The starting design was a 68-residue minibinder whose two helices and connecting loop lay against a largely helical, arginine-rich surface of large ribosomal subunit protein bL17 from Anaerolineae.

Target sequence: MRHRVAGKKLNRSGGHRRALLRNLVSELIRHERIKTTEAKARAVRPMAERLVTKARKAQAERVVELAKQRDVRRLSAWFNAKRAGQLIELVEQGDEEGLGRMAQELALHARRQVLATLTDRGLVRKLVEEIAPRYIDRPGGYTRIIKLGPRKGDAAPMAILELVE

Starting design: DPNWDPAERAYMERFDAAFDEAADLFQAQGGSLPEGDEFSESDAEFFAFAVAYLDEHVDEDDEDFPDE

Predicted complex (target, then binder):
């Protein structure tokens, strides 16, 4: 007879929570400016910022350029010291094919991380190819919240969440 | 998307599992989990906690090159 663990929560609420977050951040990427409650805007902002940061890592040509410039600081900030060292070593060895391959592998990895959140290849493509290039030299602060005050009915505090220009 | 490759599926499964683990930890620390479709201020705290958890426990490991 199968033993039943009393009181153990099923993960149905977890799926709902993940879907709420995914839907909100997907709407932000799709429209780049959404009107929502202040609470929703604050809740989605960390994930939205995370996605833009990851999408910057998918800029493979920029990664190759930074490696050829020996920009260890920026490569370390984008990835880590180990990855930065590997990229620089490939440049020092004159291994252009290896450098290009590693940059593409890092870009593919970043795209997979973004896909897990957005679950829509069209939105991933927009984020990586249209949105992230705007912020290639910006280390953060990709979103802003503009307070609109309470809506009628339930008086919920409203806001605009948008990607900064 | 039914055409996800195995690596994409594996990362999504790790993401989902870690997100749910973050919820358990947040609640164990006295935090309130989101319920329903409306968000409160405590819901924003949960999602910020969850993003930090993902960055620390899933994305950090995933960003290391595999052995070989």
């Amino acid at each position: 007879m199968r033993h039943r663990v009393a009181g153990k929560k099923l993960n149905r609420s977890g799926g709902h929570r993940r879907a709420l977050l995914r839907n909100l951040v997907s709407e932000l990427i799709r429209h780049e400016r959404i009107k929502t409650t202040e609470a929703k805007a604050r809740a989605v902002r960390p994930m939205a910022e995370r996605l833009v940061t990851k999408a910057r890592k998918a800029q493979a040509e920029r990664v190759v350029e930074l490696a050829k410039q020996r920009d260890v600081r920026r490569l370390s900030a984008w990835f880590n010291a180990k990855r930065a060292g590997q990229l620089i070593e490939l440049v020092e060895q004159g291994d252009e094919e290896g450098l290009g391959r590693m940059a593409q592998e890092l870009a593919l990895h970043a795209r997979r991380q973004v896909l897990a959140t957005l679950t829509d290849r069209g939105l991933v493509r927009k984020l990586v190819e249209e949105i992230a290039p705007r912020y290639i030299d910006r280390p953060g602060g990709y979103t802003r919240i503009i307070k609109l005050g309470p809506r009628k009915g339930d008086a919920a505090p409203m806001a605009i969440l948008e990607l900064v220009e | 998307d039914p055409n996800w490759d195995p690596a994409e599926r594996a990362y999504m499964e790790r993401f989902d599992a870690a997100f749910d683990e973050a919820a358990d930890l947040f609640q164990a620390q006295g935090g309130s989990l989101p319920e329903g479709d409306e968000f409160s201020e405590s819901d924003a705290e949960f999602f910020a906690f969850a993003v930090a958890y993902l960055d620390e426990h899933v994305d950090e490991d995933d960003e290391d090159f595999p052995d070989e």

Binder Phe15, Phe19, Phe47 and Val51 covered a patch around target Leu21, Ala43 and Met47, while binder Asp16, Asp20, Asp55 and Asp59 formed salt bridges with nearby arginines. All structures were computed, and the binding outcomes were derived from those models rather than measured. Each step was made in, and compared with, the parent sequence, meaning the best design up to that point.

## Step 1: W4M

The predicted annotation for W4M was affinity-neutral. In the binder's N-terminal loop, tryptophan had touched target Leu115 and Thr119, whereas methionine reached only Leu115. The large ring therefore appeared dispensable, and the parent sequence stood.

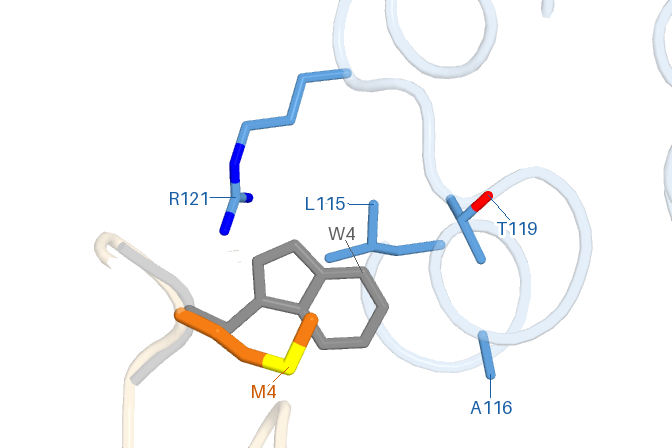
W4M beside target Leu115 and Thr119, with the old side chain gray, the new one orange and target residues blue. In every panel, a dashed line is a polar contact in that particular model; a bond that most other predictions lack is treated as absent in the text.

## Step 2: D20E

The predicted affinity of the D20E variant came out even with that of the parent sequence. The longer acid in helix 1 preserved the salt bridge to target Arg18, added one to Arg17 and touched Gly14. Binder Asp16 lost its bridge to target Arg22, possibly offsetting these additions.

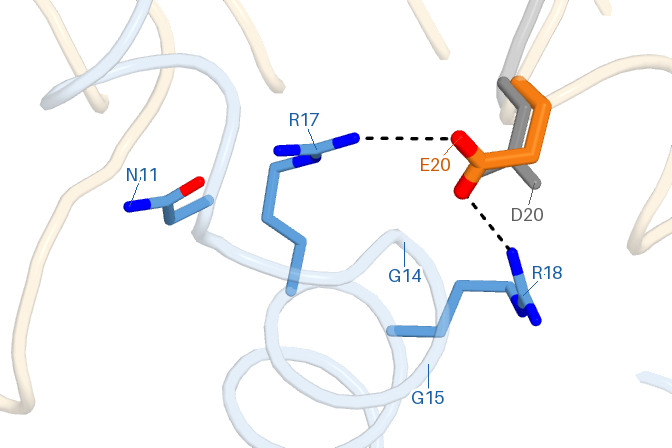
D20E with target Gly14, Arg17 and Arg18.

## Step 3: D37F and F47W

Introduced together, D37F and F47W produced a loss in predicted binding. In the connecting loop, Phe37 replaced a hydrogen bond to target His16 with simple packing. In helix 2, Trp47 retained target Leu21 and Ala43 and also reached Arg17. Either the lost acid or the added bulk could have been responsible.

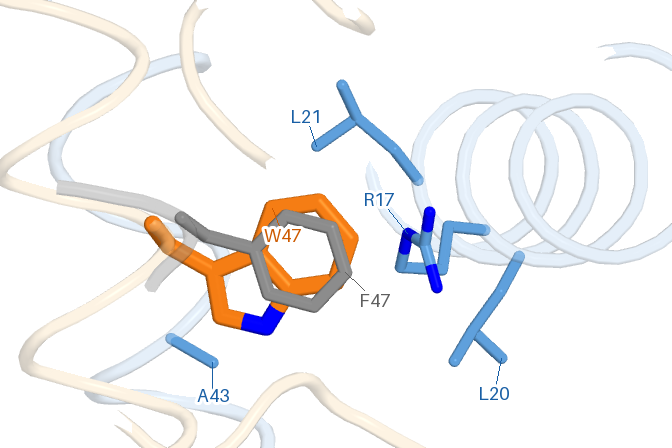
F47W with target Arg17, Leu21 and Ala43.

## Step 4: F39V

When F39V was made, predicted binding went up, and the variant became the parent sequence. The smaller loop residue stayed against target Ala39 and Lys40 but gave up Leu20 and Ala43. New hydrogen bonds joined the binder's Asp37 backbone to target Lys40 and binder Asp59 to target Gln113, suggesting that valine let the binder settle differently.

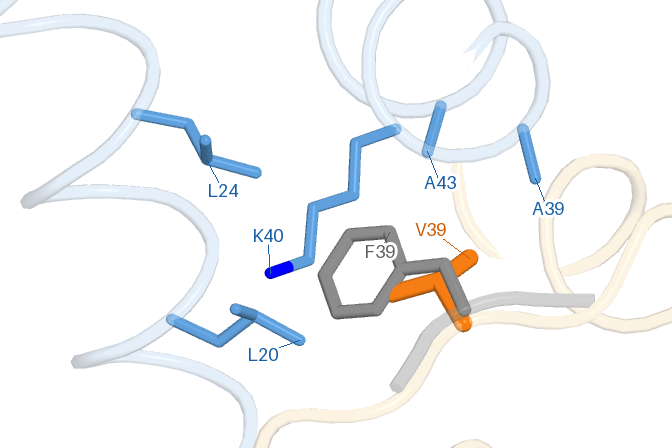
F39V with target Leu20, Ala39, Lys40 and Ala43.

## Step 5: D59E and D62H

The computed annotation for D59E with D62H was affinity-neutral. Late in helix 2, Glu59 only grazed target Lys54 and Gln113, losing aspartate's salt bridges to Arg50 and Lys54, while position 62 traded target His109 for Asn80. Those bridges seemed dispensable, although new packing elsewhere may have compensated.

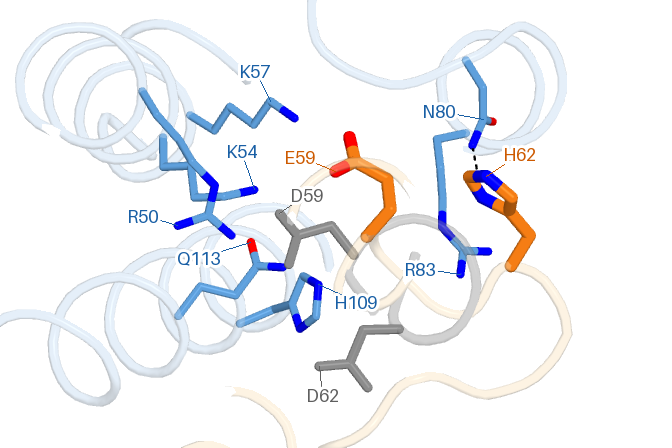
D59E and D62H with target Arg50, Lys54, Asn80, His109 and Gln113.

## Step 6: W4Y

Set against the parent sequence, the W4Y variant came out even in modelled affinity. Tyrosine still lay against target Leu115 and exchanged packing with Thr119 for a hydrogen bond to its backbone, apparently a fair trade. Binder Trp4 was retained at this step.

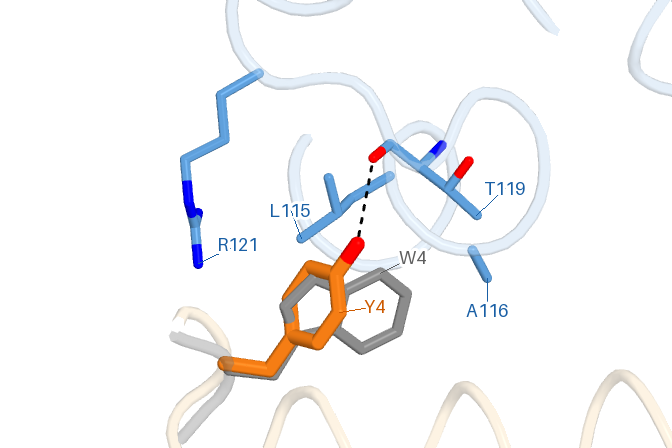
W4Y with target Leu115 and Thr119.

## Step 7: A44V

Introduced into the parent sequence, A44V produced a gain in predicted binding and was carried forward. Alanine in helix 2 had contacted target Arg42 and Ala43, and valine extended this to Ala39, plausibly filling spare room against the target helix. Binder Phe46 also came to rest against target Arg17.

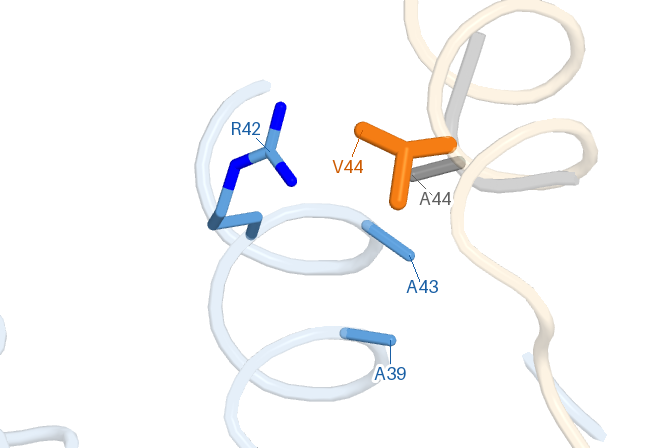
A44V with target Ala39, Arg42 and Ala43.

## Step 8: V51A and E63D

With V51A and E63D in helix 2, predicted binding stayed put. Ala51 kept target Pro46 but no longer reached Met47 or Arg50, and Asp63 brushed target Lys82 and Arg83 where glutamate had made no lasting contact. Binder Leu54 now met target Met47, perhaps making up for the smaller side chain.

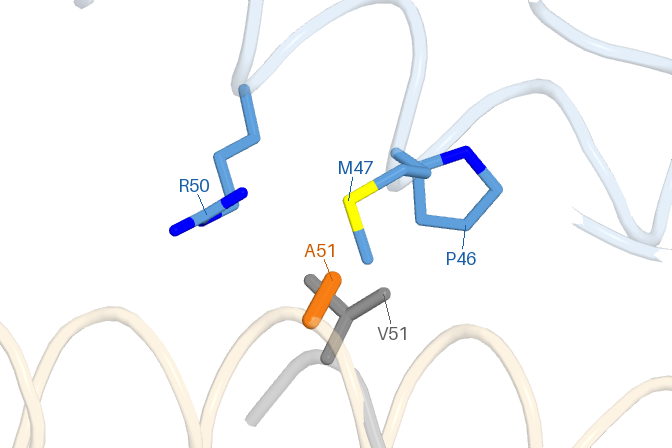
V51A with target Pro46, Met47 and Arg50.

## Step 9: M12Y and V51W

The predicted annotation for M12Y with V51W was affinity-reducing. In helix 1, methionine had only skimmed target Ala116, whereas Tyr12 lay against Arg22, Ala116 and Thr119. Trp51 left target Arg50, reached Leu21 and hydrogen-bonded to the Ala43 backbone. These broader contacts did not explain the loss, though crowding by either ring was possible.

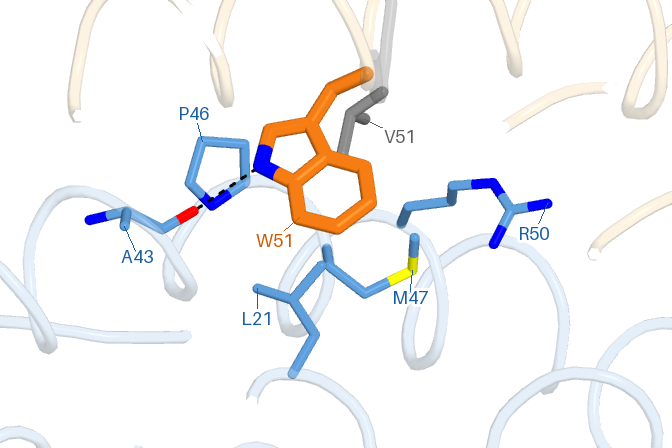
V51W with target Leu21, Ala43, Pro46, Met47 and Arg50.

## Step 10: Q27I

The computed affinity of the Q27I variant came out level with the parent sequence. Neither glutamine nor isoleucine at this helix 1 position engaged the target consistently, so the added hydrophobic surface probably had no partner.

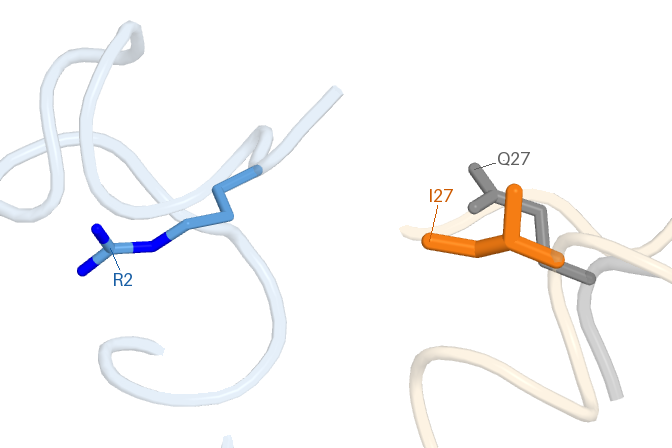
Q27I with target Arg2.

## Step 11: Y11H

Placed in the parent sequence, Y11H produced no net change in predicted binding. Tyrosine in helix 1 had hydrogen-bonded to target His109 and lain against His109, Arg112 and Gln113. Histidine kept only Arg112, suggesting that the other contacts contributed little.

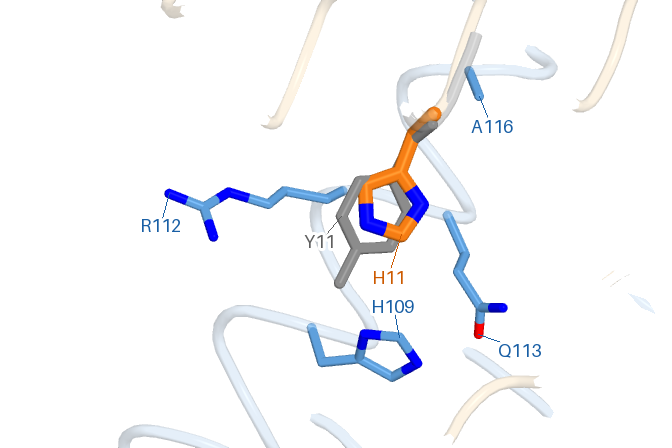
Y11H with target His109, Arg112 and Gln113.

## Step 12: Q27E and E63D

When Q27E and E63D were made, expected binding held steady. Binder position 27 still lacked a stable partner, and Asp63 made only glancing contact with target Arg83. Neither acid formed a salt bridge, which may be why the basic target did not reward them.

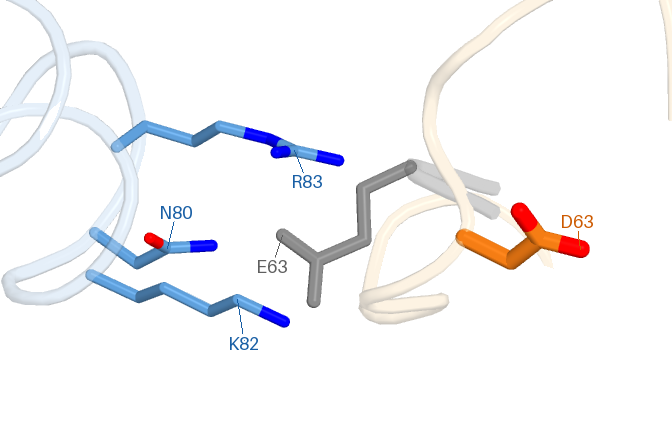
E63D with target Asn80, Lys82 and Arg83.

## Step 13: W4Y and P34S

The computed annotation for W4Y with P34S was affinity-enhancing, and both entered the parent sequence. Tyr4 again hydrogen-bonded to the backbone of target Thr119. In the connecting loop, Ser34 bonded through its backbone to target Arg17, which proline had merely rested against. Binder Met12 gained contact with target Leu115 and Thr119, and binder Phe15 with target Arg18. The neutral result for W4Y in an earlier background pointed to P34S or the combination, but P34S was never tested alone.

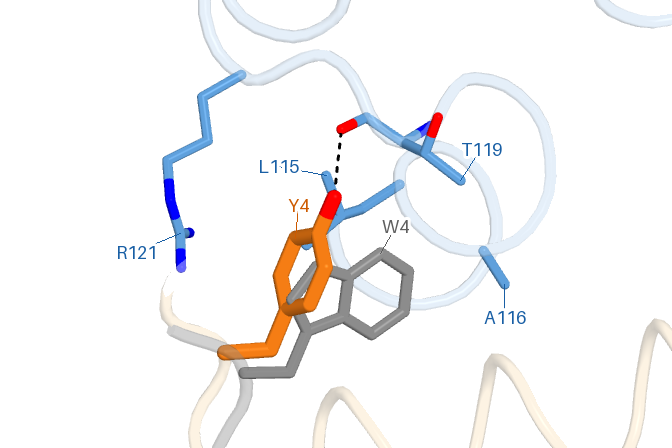
W4Y with target Leu115, Ala116 and Thr119.

## Step 14: D62G

The predicted affinity of the D62G variant matched that of the parent sequence. Glycine gave up aspartate's contact with target His109 and hydrogen bond to Gln113, but its backbone bonded to Arg83. Neighbouring binder Asp61 engaged target Lys57 and His109, possibly taking over the acid's role.

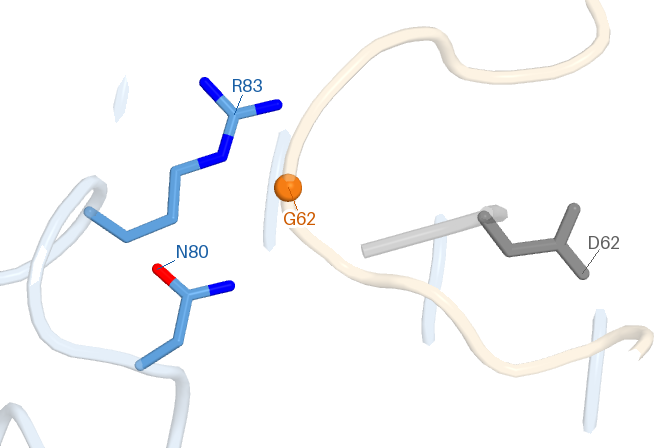
D62G with target Asn80 and Arg83, the old binder superimposed on the new pose.

## Step 15: D24H and D67S

Introduced together, D24H and D67S produced no net change in modelled binding. Unlike the unengaged aspartate in helix 1, His24 touched target Lys9 and hydrogen-bonded to Asn11 and the Leu10 backbone. Position 67 in the binder's tail stayed free. Contacts lost by binder Asp62 and Phe65 may have cancelled any benefit.

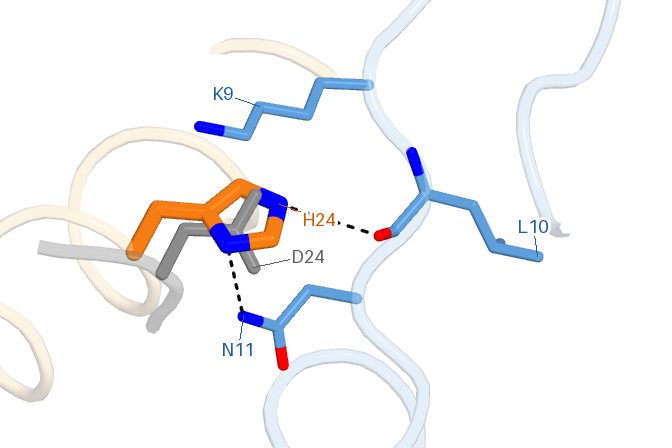
D24H with target Lys9, Leu10 and Asn11.

## Step 16: E38Q

When E38Q was made, predicted binding stayed where it was. Both residues at this loop position hydrogen-bonded to target Arg17 through the backbone, an interaction that does not require a charged side chain.

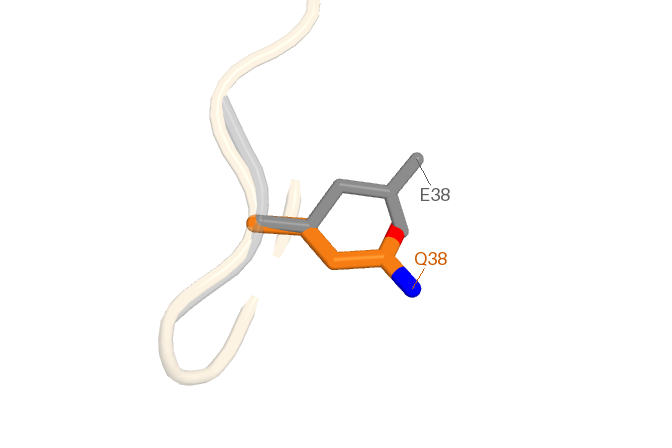
E38Q, with no target residue near enough to be drawn.

## Step 17: Y4F

The predicted annotation for Y4F was affinity-neutral. Removing the hydroxyl removed the hydrogen bond to target Thr119, while the ring kept Leu115 and met Arg121. Contact with target Leu115 was the feature shared by every residue tried here.

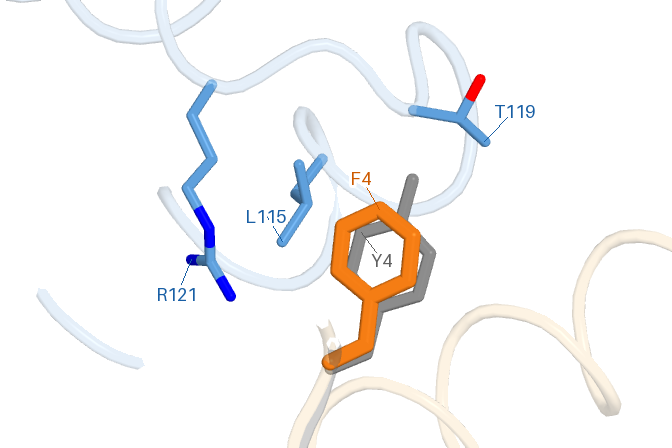
Y4F with target Leu115, Thr119 and Arg121.

## Step 18: Q27N and E38S

The variant carrying Q27N and E38S came out behind the parent sequence in predicted affinity. Asn27 lost glutamine's faint contacts with target Asn11 and Ser13, and Ser38 kept the backbone bond to target Arg17. Binder Asp62 lost its bond to target Gln113, but that had also happened in neutral steps, so the contacts offered no clear explanation.

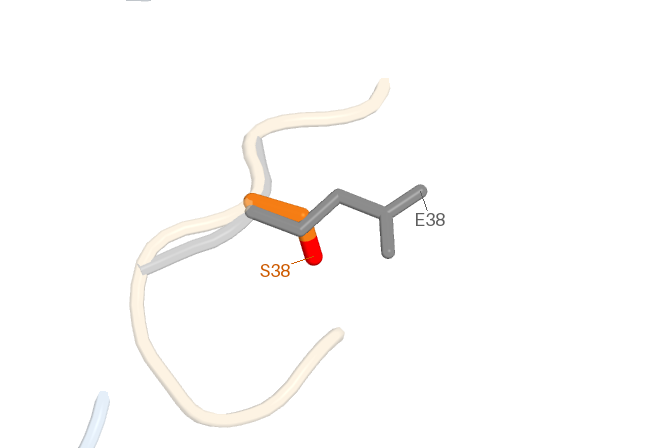
E38S, with no target residue near enough to be drawn.

## The resulting design

The best design of the series carried W4Y, P34S, F39V and A44V. It ranked far above the start in predicted binding, and its interface was modelled with confidence.

Final design: DPNYDPAERAYMERFDAAFDEAADLFQAQGGSLSEGDEVSESDVEFFAFAVAYLDEHVDEDDEDFPDE

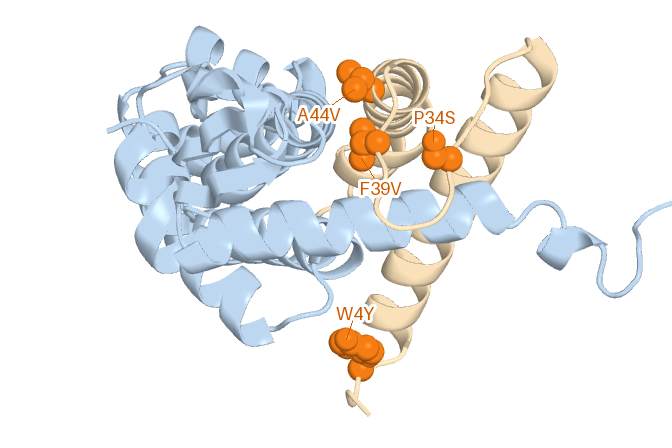
The whole final complex, with the target pale blue, the binder pale orange and side chains that differ from the start as orange spheres.

For this target, the predictions favored a hydrophobic core bordered by acids. Binder Met12, Phe15, Phe19, Phe47 and Val51 covered the surface around target Leu21, Ala43, Met47 and Ala116. Around them, binder Glu8, Asp16, Asp20, Asp37, Glu41, Asp43 and Asp55 paired with target arginines and Lys40, although most of these positions were never varied.

The clearest preferences were for valine at binder positions 39 and 44, one smaller and one larger than the residue it replaced. Tyr4 with Ser34 was also favored, in a design whose loop backbone at positions 34, 36 and 38 held target Arg17. Position 4 accepted several large side chains able to reach target Leu115, and positions 11, 59, 62 and 63 tolerated the substitutions tried.

The predictions disfavored the bulky aromatic pairs D37F with F47W and M12Y with V51W, as well as the shortening pair Q27N with E38S, without singling out either member of any pair. Additional contacts alone did not reliably improve predicted binding.